Reshaping a nanobody against the nucleoid-associated protein E4H34_05265

An aspartate flanked by hydrophobic side chains marks the center of this site on E4H34_05265, a nucleoid-associated protein from Alphaproteobacteria. It lies on a helix that runs from an acidic end through a stretch rich in small residues, beside a glycine loop. All structures and binding effects here were computed and would need confirming by experiment.

Target sequence: MREILEQAKQMQQKAADMQRAMADVEVEGAAGGGMVRAVLSGNGVLKRVIIDPSLMKESEREILEDLVVAAHGDAKAKLERRMADEMKELAGKFGLPPGLGI

Starting nanobody, numbered sequentially: QVQLVESGGGLVQVGGSLRLSCVVSGSVSNLNFIGWYRQAPGKRREMVADIYRRDRTLYAGSVKGRFTISRDNAKKTSYLQMNNVKPEDTGVYYCRLYYGSSYWGQGTQVTVSS

Computed backbone of the complex, before any changes:
């Protein structure tokens, strides 16, 4: 019982440490063959949008909007995968089933 | 929950045609942002074609005029019509849906032979 409680405390501390470290992580999503890229922090904050200059005309406004949405979705998927991988690794260290993360 | 399944790949001769299908299942109400990507051996996955709202389309320069993307919202299916295929079109073709997040299929092999 005491050993299980100590493992739970250690896992909780490592999860908190990981979450703080994720603030410094960036993931990049892309759409339209790279014409729009979106960068999210590990906390999910949108940090930058990089837009190919060929999209900077009125006739391209709607496709630019769509590409921003798509690039953000790509970055979000990468972030979710990275978070799942980090939680799977942490759970494995404490003998827990995958998917017990956040 | 969201699942994408590609089909229609196979062997095709140079100059020939092939039609790929991507069926989307799960809790999805629209295919507003769906596209096709491909990956040749030893190369990075690249965009081939995207279709967006109001049937706006975007094509890679290497396939423009030869490939046509379309979708049928009632069938939750996207199609890639590949005409006048070339050896450089060989690769695994993936569909990609943007629906709150990015979802991918498992791919279908296309092999262009001379």
């Amino acid at each position: 019982m005491r050993e299980i409680l100590e493992q739970a405390k250690q896992m909780q501390q490592k999860a908190a440490d990981m979450q703080r470290a994720m603030a410094d992580v960036e993931v990049e999503g892309a759409a339209g063959g790279g014409m729009v890229r979106a960068v999210l922090s590990g906390n999910g904050v949108l940090k930058r949008v990089i837009i190919d200059p060929s999209l900077m005309k009125e006739s391209e406004r709607e496709i630019l909007e769509d590409l921003v949405v798509a690039a953000h979705g790509d970055a979000k998927a990468k972030l979710e995968r990275r978070m799942a991988d980090e939680m799977k690794e942490l759970a494995g260290k404490f003998g827990l089933p995958p998917g017990l993360g956040i | 929950q969201v699942q994408l399944v590609e089909s229609g790949g196979g062997l095709v001769q140079v100059g020939g045609s092939l039609r790929l299908s991507c069926v989307v299942s799960g809790s999805v109400s629209n295919l507003n942002f769906i596209g096709w990507y491909r990956q040749a051996p030893g190369k990075r996955r690249e965009m081939v074609a995207d279709i967006y709202r109001r049937d706006r389309t975007l094509y890679a320069g290497s396939v423009k005029g030869r490939f046509t993307i379309s979708r049928d919202n009632a069938k939750k299916t996207s199609y890639l019509q590949m005409n006048n295929v070339k050896p450089e079109d060989t690769g695994v073709y993936y569909c990609r849906l943007y629906y709150g997040s990015s979802y991918w299929g498992q791919g279908t092999q296309v092999t262009v032979s001379s």

In the starting model, that aspartate, target Asp66, met binder Phe33, Tyr52 and Arg53. CDR2 arginines paired with the helix's acidic end, framework Met47 rested on the glycine loop, and CDR3 lay farther along the helix. Mutations below are always in the binder.

The first design combined Gly100→Arg and Ser102→Ala in CDR3, where the original backbone hydrogen-bonded to target Lys76 and Gly73, respectively. The pair was predicted to be harmless but no help, and was dropped. Arg100 only grazed Lys76 and Ala102 grazed target Ala77, while binder Leu58 and Tyr98 lost some packing. Neither mutation's own effect could be separated.

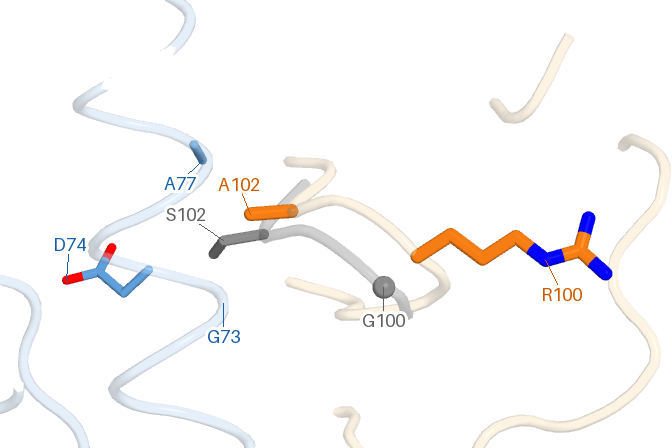
Gly100→Arg and Ser102→Ala near target Gly73, Asp74 and Ala77, with old side chains gray, new ones orange and target residues blue. Here and below, any dashes link polar atoms that lie close in one sampled model; the text counts only contacts that most of the models share.

Tyr52→Glu replaced a CDR2 ring that lay against target Ile63, Asp66 and Leu67. This design underperformed the start in silico and had no reliable bound model. A carboxylate probably suited neither the hydrophobic patch nor the like charge of Asp66.

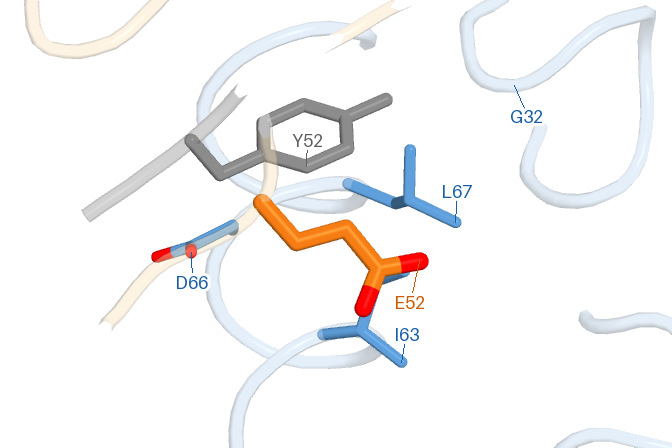
Tyr52→Glu, overlaid on the earlier pose, near target Ile63, Asp66 and Leu67.

Ser101→Val changed a CDR3 residue that only brushed target Gly73, Ala77 and Glu80. It was predicted to impair binding. Its placement was uncertain, so contacts offered no explanation, though losing a hydroxyl near Glu80 may have mattered.

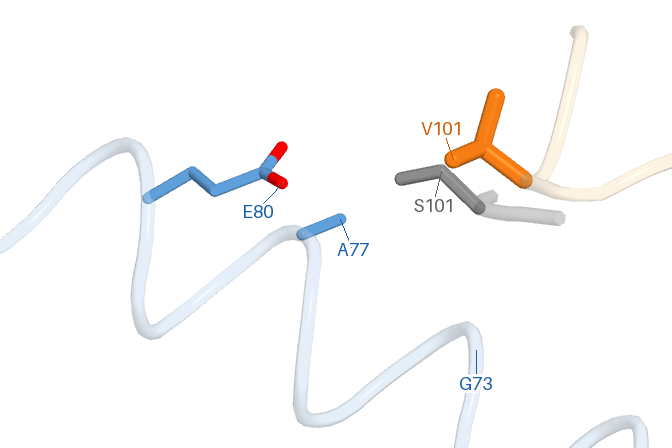
Ser101→Val near target Gly73, Ala77 and Glu80.

In CDR1, Phe33→Ile exchanged a ring resting on target Asp66 and Val69 for a branched side chain. The design outperformed the start in silico and became the current lead. Ile33 kept those contacts and reached Ala70, suggesting a closer fit to the helix. Binder Arg53 gained packing on Asp66 and Arg56 switched its salt bridge from target Glu62 to Glu60, while the Gly100 hydrogen bond and Leu58's contact with Ile63 disappeared.

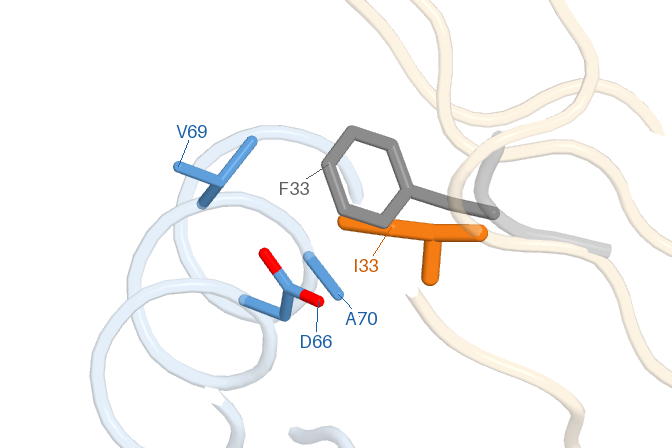
Phe33→Ile beside target Asp66, Val69 and Ala70.

Tyr52→Arg put a positive charge where the ring met target Ile63, Asp66 and Leu67. The result was expected to be a much weaker binder than the current lead, and it could not be placed with confidence. With both charges faring poorly, hydrophobic contact seemed to matter more here than pairing with Asp66.

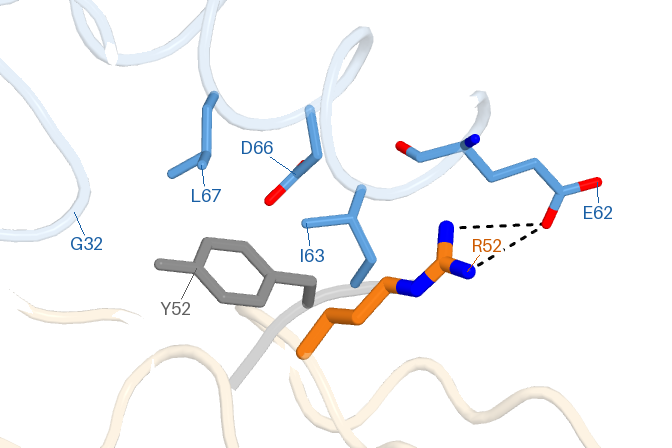
Tyr52→Arg near target Glu62, Ile63, Asp66 and Leu67.

Tyr52→Leu offered those same target residues an aliphatic side chain. It was predicted to improve binding and joined Ile33 in the current lead. Leu52 preserved the ring's contacts, and binder Leu58 traded target Gly32 for Leu67. The smaller side chain may have let both leucines settle onto the hydrophobic patch.

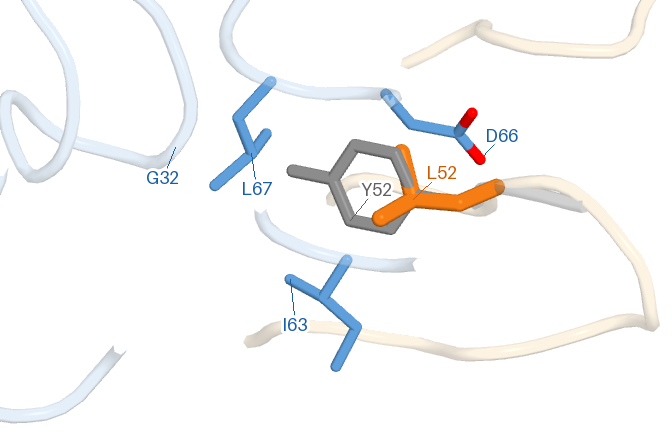
Tyr52→Leu against target Ile63, Asp66 and Leu67.

Ser101→Ala removed the hydroxyl from a residue then skimming target Gly73, Lys76, Ala77 and Glu80. This mutation was predicted to be harmful. Ala101 only brushed Gly73 and Ala77, and binder Leu58 lost target Met35. As with valine, the missing polar group was a plausible cause.

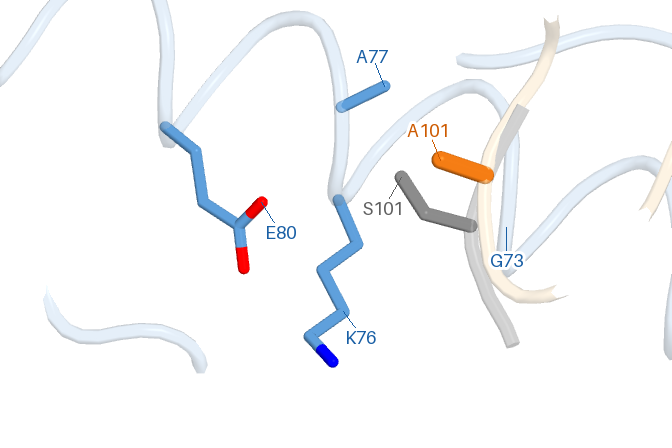
Ser101→Ala near target Gly73, Lys76, Ala77 and Glu80.

Ser102→Ala was next tested alone, at a residue that packed on target Asp74 and made a backbone hydrogen bond to Gly73. It outperformed the current lead in silico and was carried forward. The backbone bond survived, packing on Asp74 by this residue and binder Arg96 was lost, and Ser101 gained a hydrogen bond to the backbone of target Ala77. Alanine perhaps seated the loop better. The earlier pairing with Arg100, on a different background, had shown no such benefit.

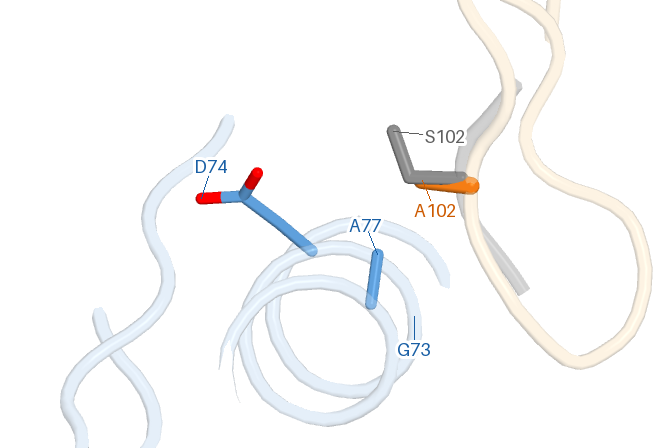
Ser102→Ala near target Gly73, Asp74 and Ala77.

Another design combined Ile33→Glu and Ser101→Leu. Ile33 had rested on target Asp66 and Val69, while Ser101 now hydrogen-bonded to Ala77 and Glu80. Together the mutations were predicted to impair binding severely, and no dependable pose emerged. Repulsion from Asp66 and the lost hydroxyl could each have contributed.

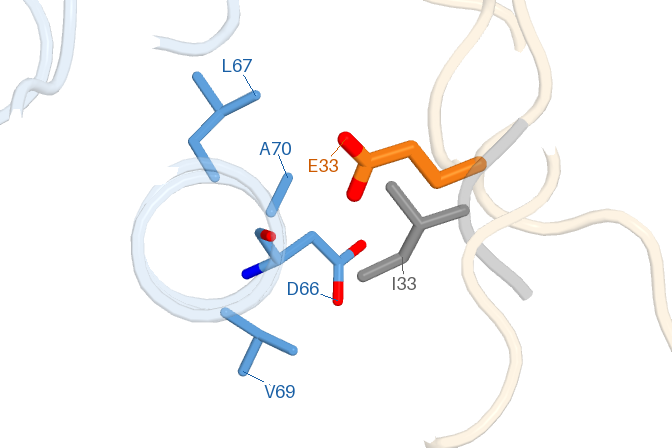
Ile33→Glu near target Asp66, Leu67, Val69 and Ala70.

Ser101→Val was revisited now that the serine bonded to target Ala77 and Glu80. Again it underperformed the current lead in silico. Val101 packed on target Lys76, and binder Arg96 gained a hydrogen bond to the backbone of target Ala30, but these apparently did not repay the loss of the hydroxyl's bonds.

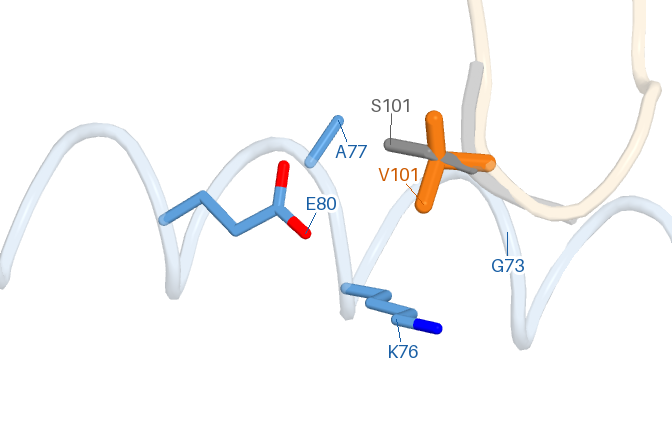
Ser101→Val beside target Lys76, Ala77 and Glu80.

Val28→Ile enlarged a CDR1 residue with no steady target contact. Predicted binding was essentially unchanged, and the current lead stood. Ile28 also stayed clear of the target, which likely explained the indifference.

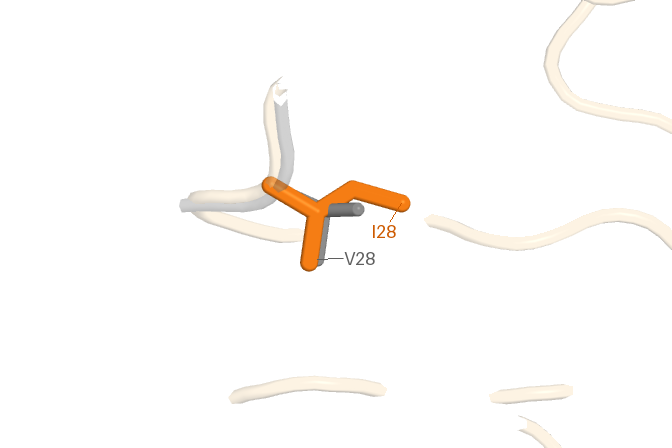
Val28→Ile, with no target residue close enough to draw.

Arg54→Gly removed a CDR2 side chain that formed a salt bridge with target Glu62. The mutation was predicted to be very harmful. Gly54 made no lasting contact, and Ser101 lost its bond to target Ala77, although Arg96 regained packing on Asp74. The salt bridge was probably an anchor, and glycine may also have loosened the loop.

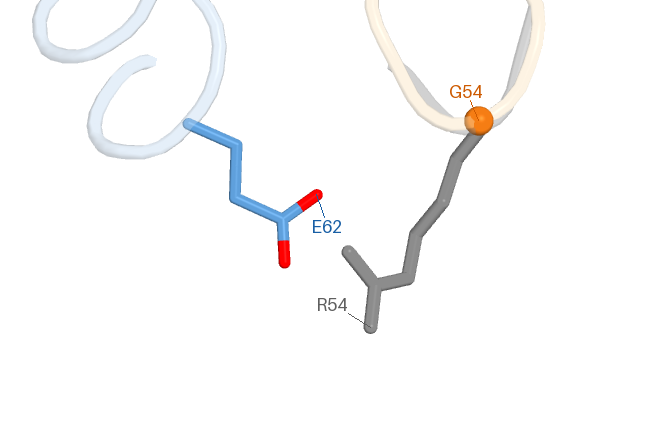
Arg54→Gly near target Glu62.

Tyr98→Glu replaced a CDR3 ring that packed on target Ala70. It was predicted to be harmless, with no gain, and was not kept. Glu98 lay against Val69 and Ala70. Binder Arg96 swapped its Asp74 salt bridge for a hydrogen bond to the Ala70 backbone, Gly100 bonded to Lys76 again, and Ser101 lost Ala77. Gains and losses seemed to cancel.

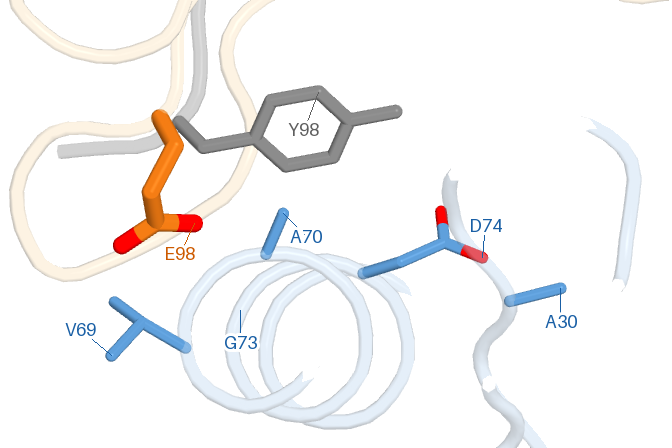
Tyr98→Glu near target Val69, Ala70 and Asp74.

Tyr98→Arg tried the opposite charge in place of the ring on target Ala70. This design badly underperformed the current lead in silico and yielded no trustworthy pose. Since glutamate was tolerated, arginine's length or its positive charge near binder Arg96 may have been the difficulty.

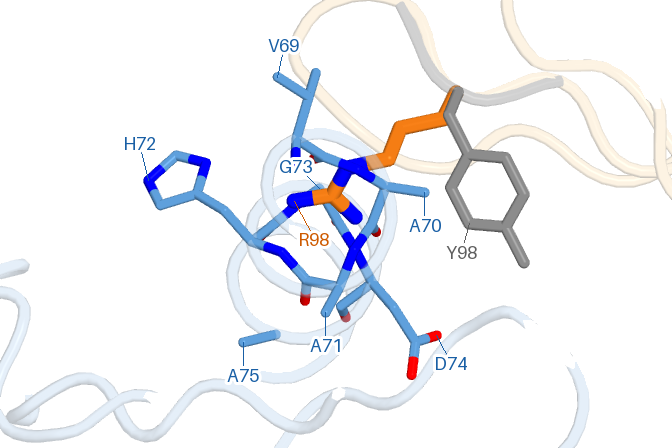
Tyr98→Arg, overlaid on the earlier pose, along the target helix from Val69 to Ala75.

Tyr98→Ile and Ser101→Thr came together, altering the contact with target Ala70 and the hydrogen bonds to Ala77 and Glu80. The design was expected to be a stronger binder and became the current lead. Ile98 covered Val69, Ala70 and Gly73, while Thr101 kept serine's bonds and added packing on Lys76. Binder Arg96 also bonded to the Ala30 backbone. Threonine seemingly combined serine's hydroxyl with valine's bulk, but neither mutation could be credited alone.

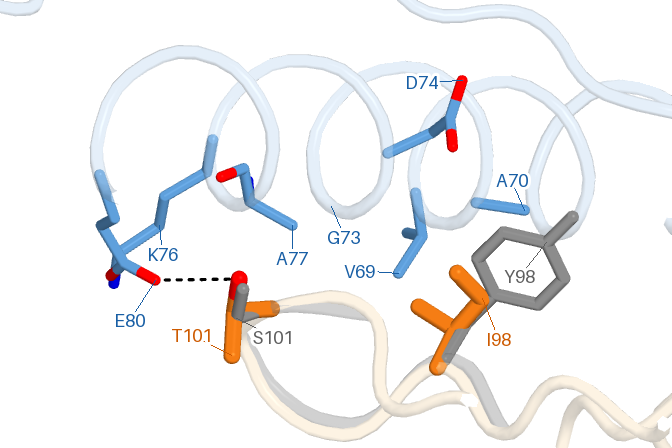
Tyr98→Ile and Ser101→Thr along target Val69, Ala70, Gly73, Lys76, Ala77 and Glu80.

Leu58→Val shortened a CDR2 side chain packed on target Met35, Ile63 and Leu67. It performed about as well as the current lead in silico and was not adopted. Val58 only skimmed Gly32, Met35 and Ile63, but a renewed salt bridge between binder Arg56 and target Glu62 may have compensated.

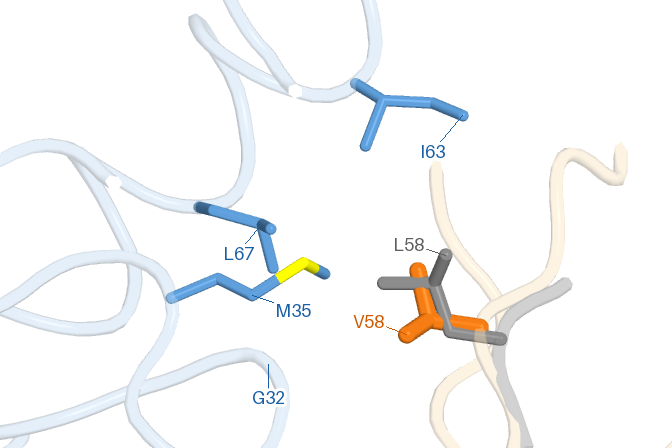
Leu58→Val near target Gly32, Met35, Ile63 and Leu67.

The best design overall carried Phe33→Ile, Tyr52→Leu, Tyr98→Ile, Ser101→Thr and Ser102→Ala. It far outperformed the start in silico, with a confidently modelled interface.

Final sequence: QVQLVESGGGLVQVGGSLRLSCVVSGSVSNLNIIGWYRQAPGKRREMVADILRRDRTLYAGSVKGRFTISRDNAKKTSYLQMNNVKPEDTGVYYCRLIYGTAYWGQGTQVTVSS

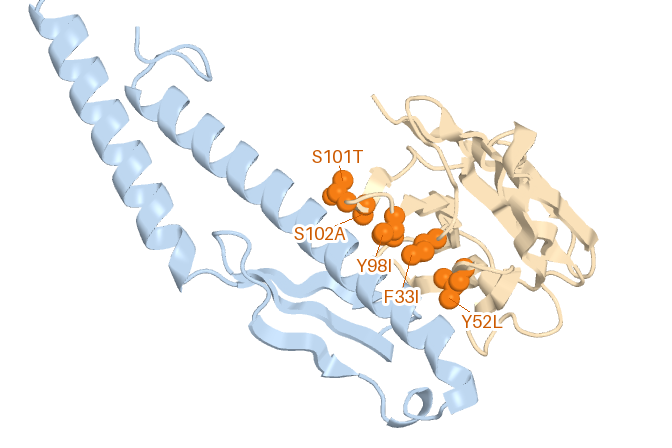
The final complex, with the target pale blue, the binder pale orange and the mutated side chains as orange spheres.

The predictions favored aliphatic side chains along the target helix: binder Ile33 on Asp66 and Val69, Leu52 on Ile63, Asp66 and Leu67, and, as part of a pair, Ile98 over Val69, Ala70 and Gly73. Position 58 accepted leucine or valine. Around this core they favored Arg54 against target Glu62, a small hydroxyl-bearing residue at 101 for Ala77 and Glu80, and alanine at 102 with its backbone bonded to Gly73. Binder Arg53 and Arg96 held salt bridges to target Glu65 and Asp66 and to Asp74, respectively, and Met47 covered the glycine loop, though none was mutated. The models argued against either charge at 52, arginine at 98, glycine at 54, a purely hydrophobic residue at 101 and, less certainly, glutamate at 33.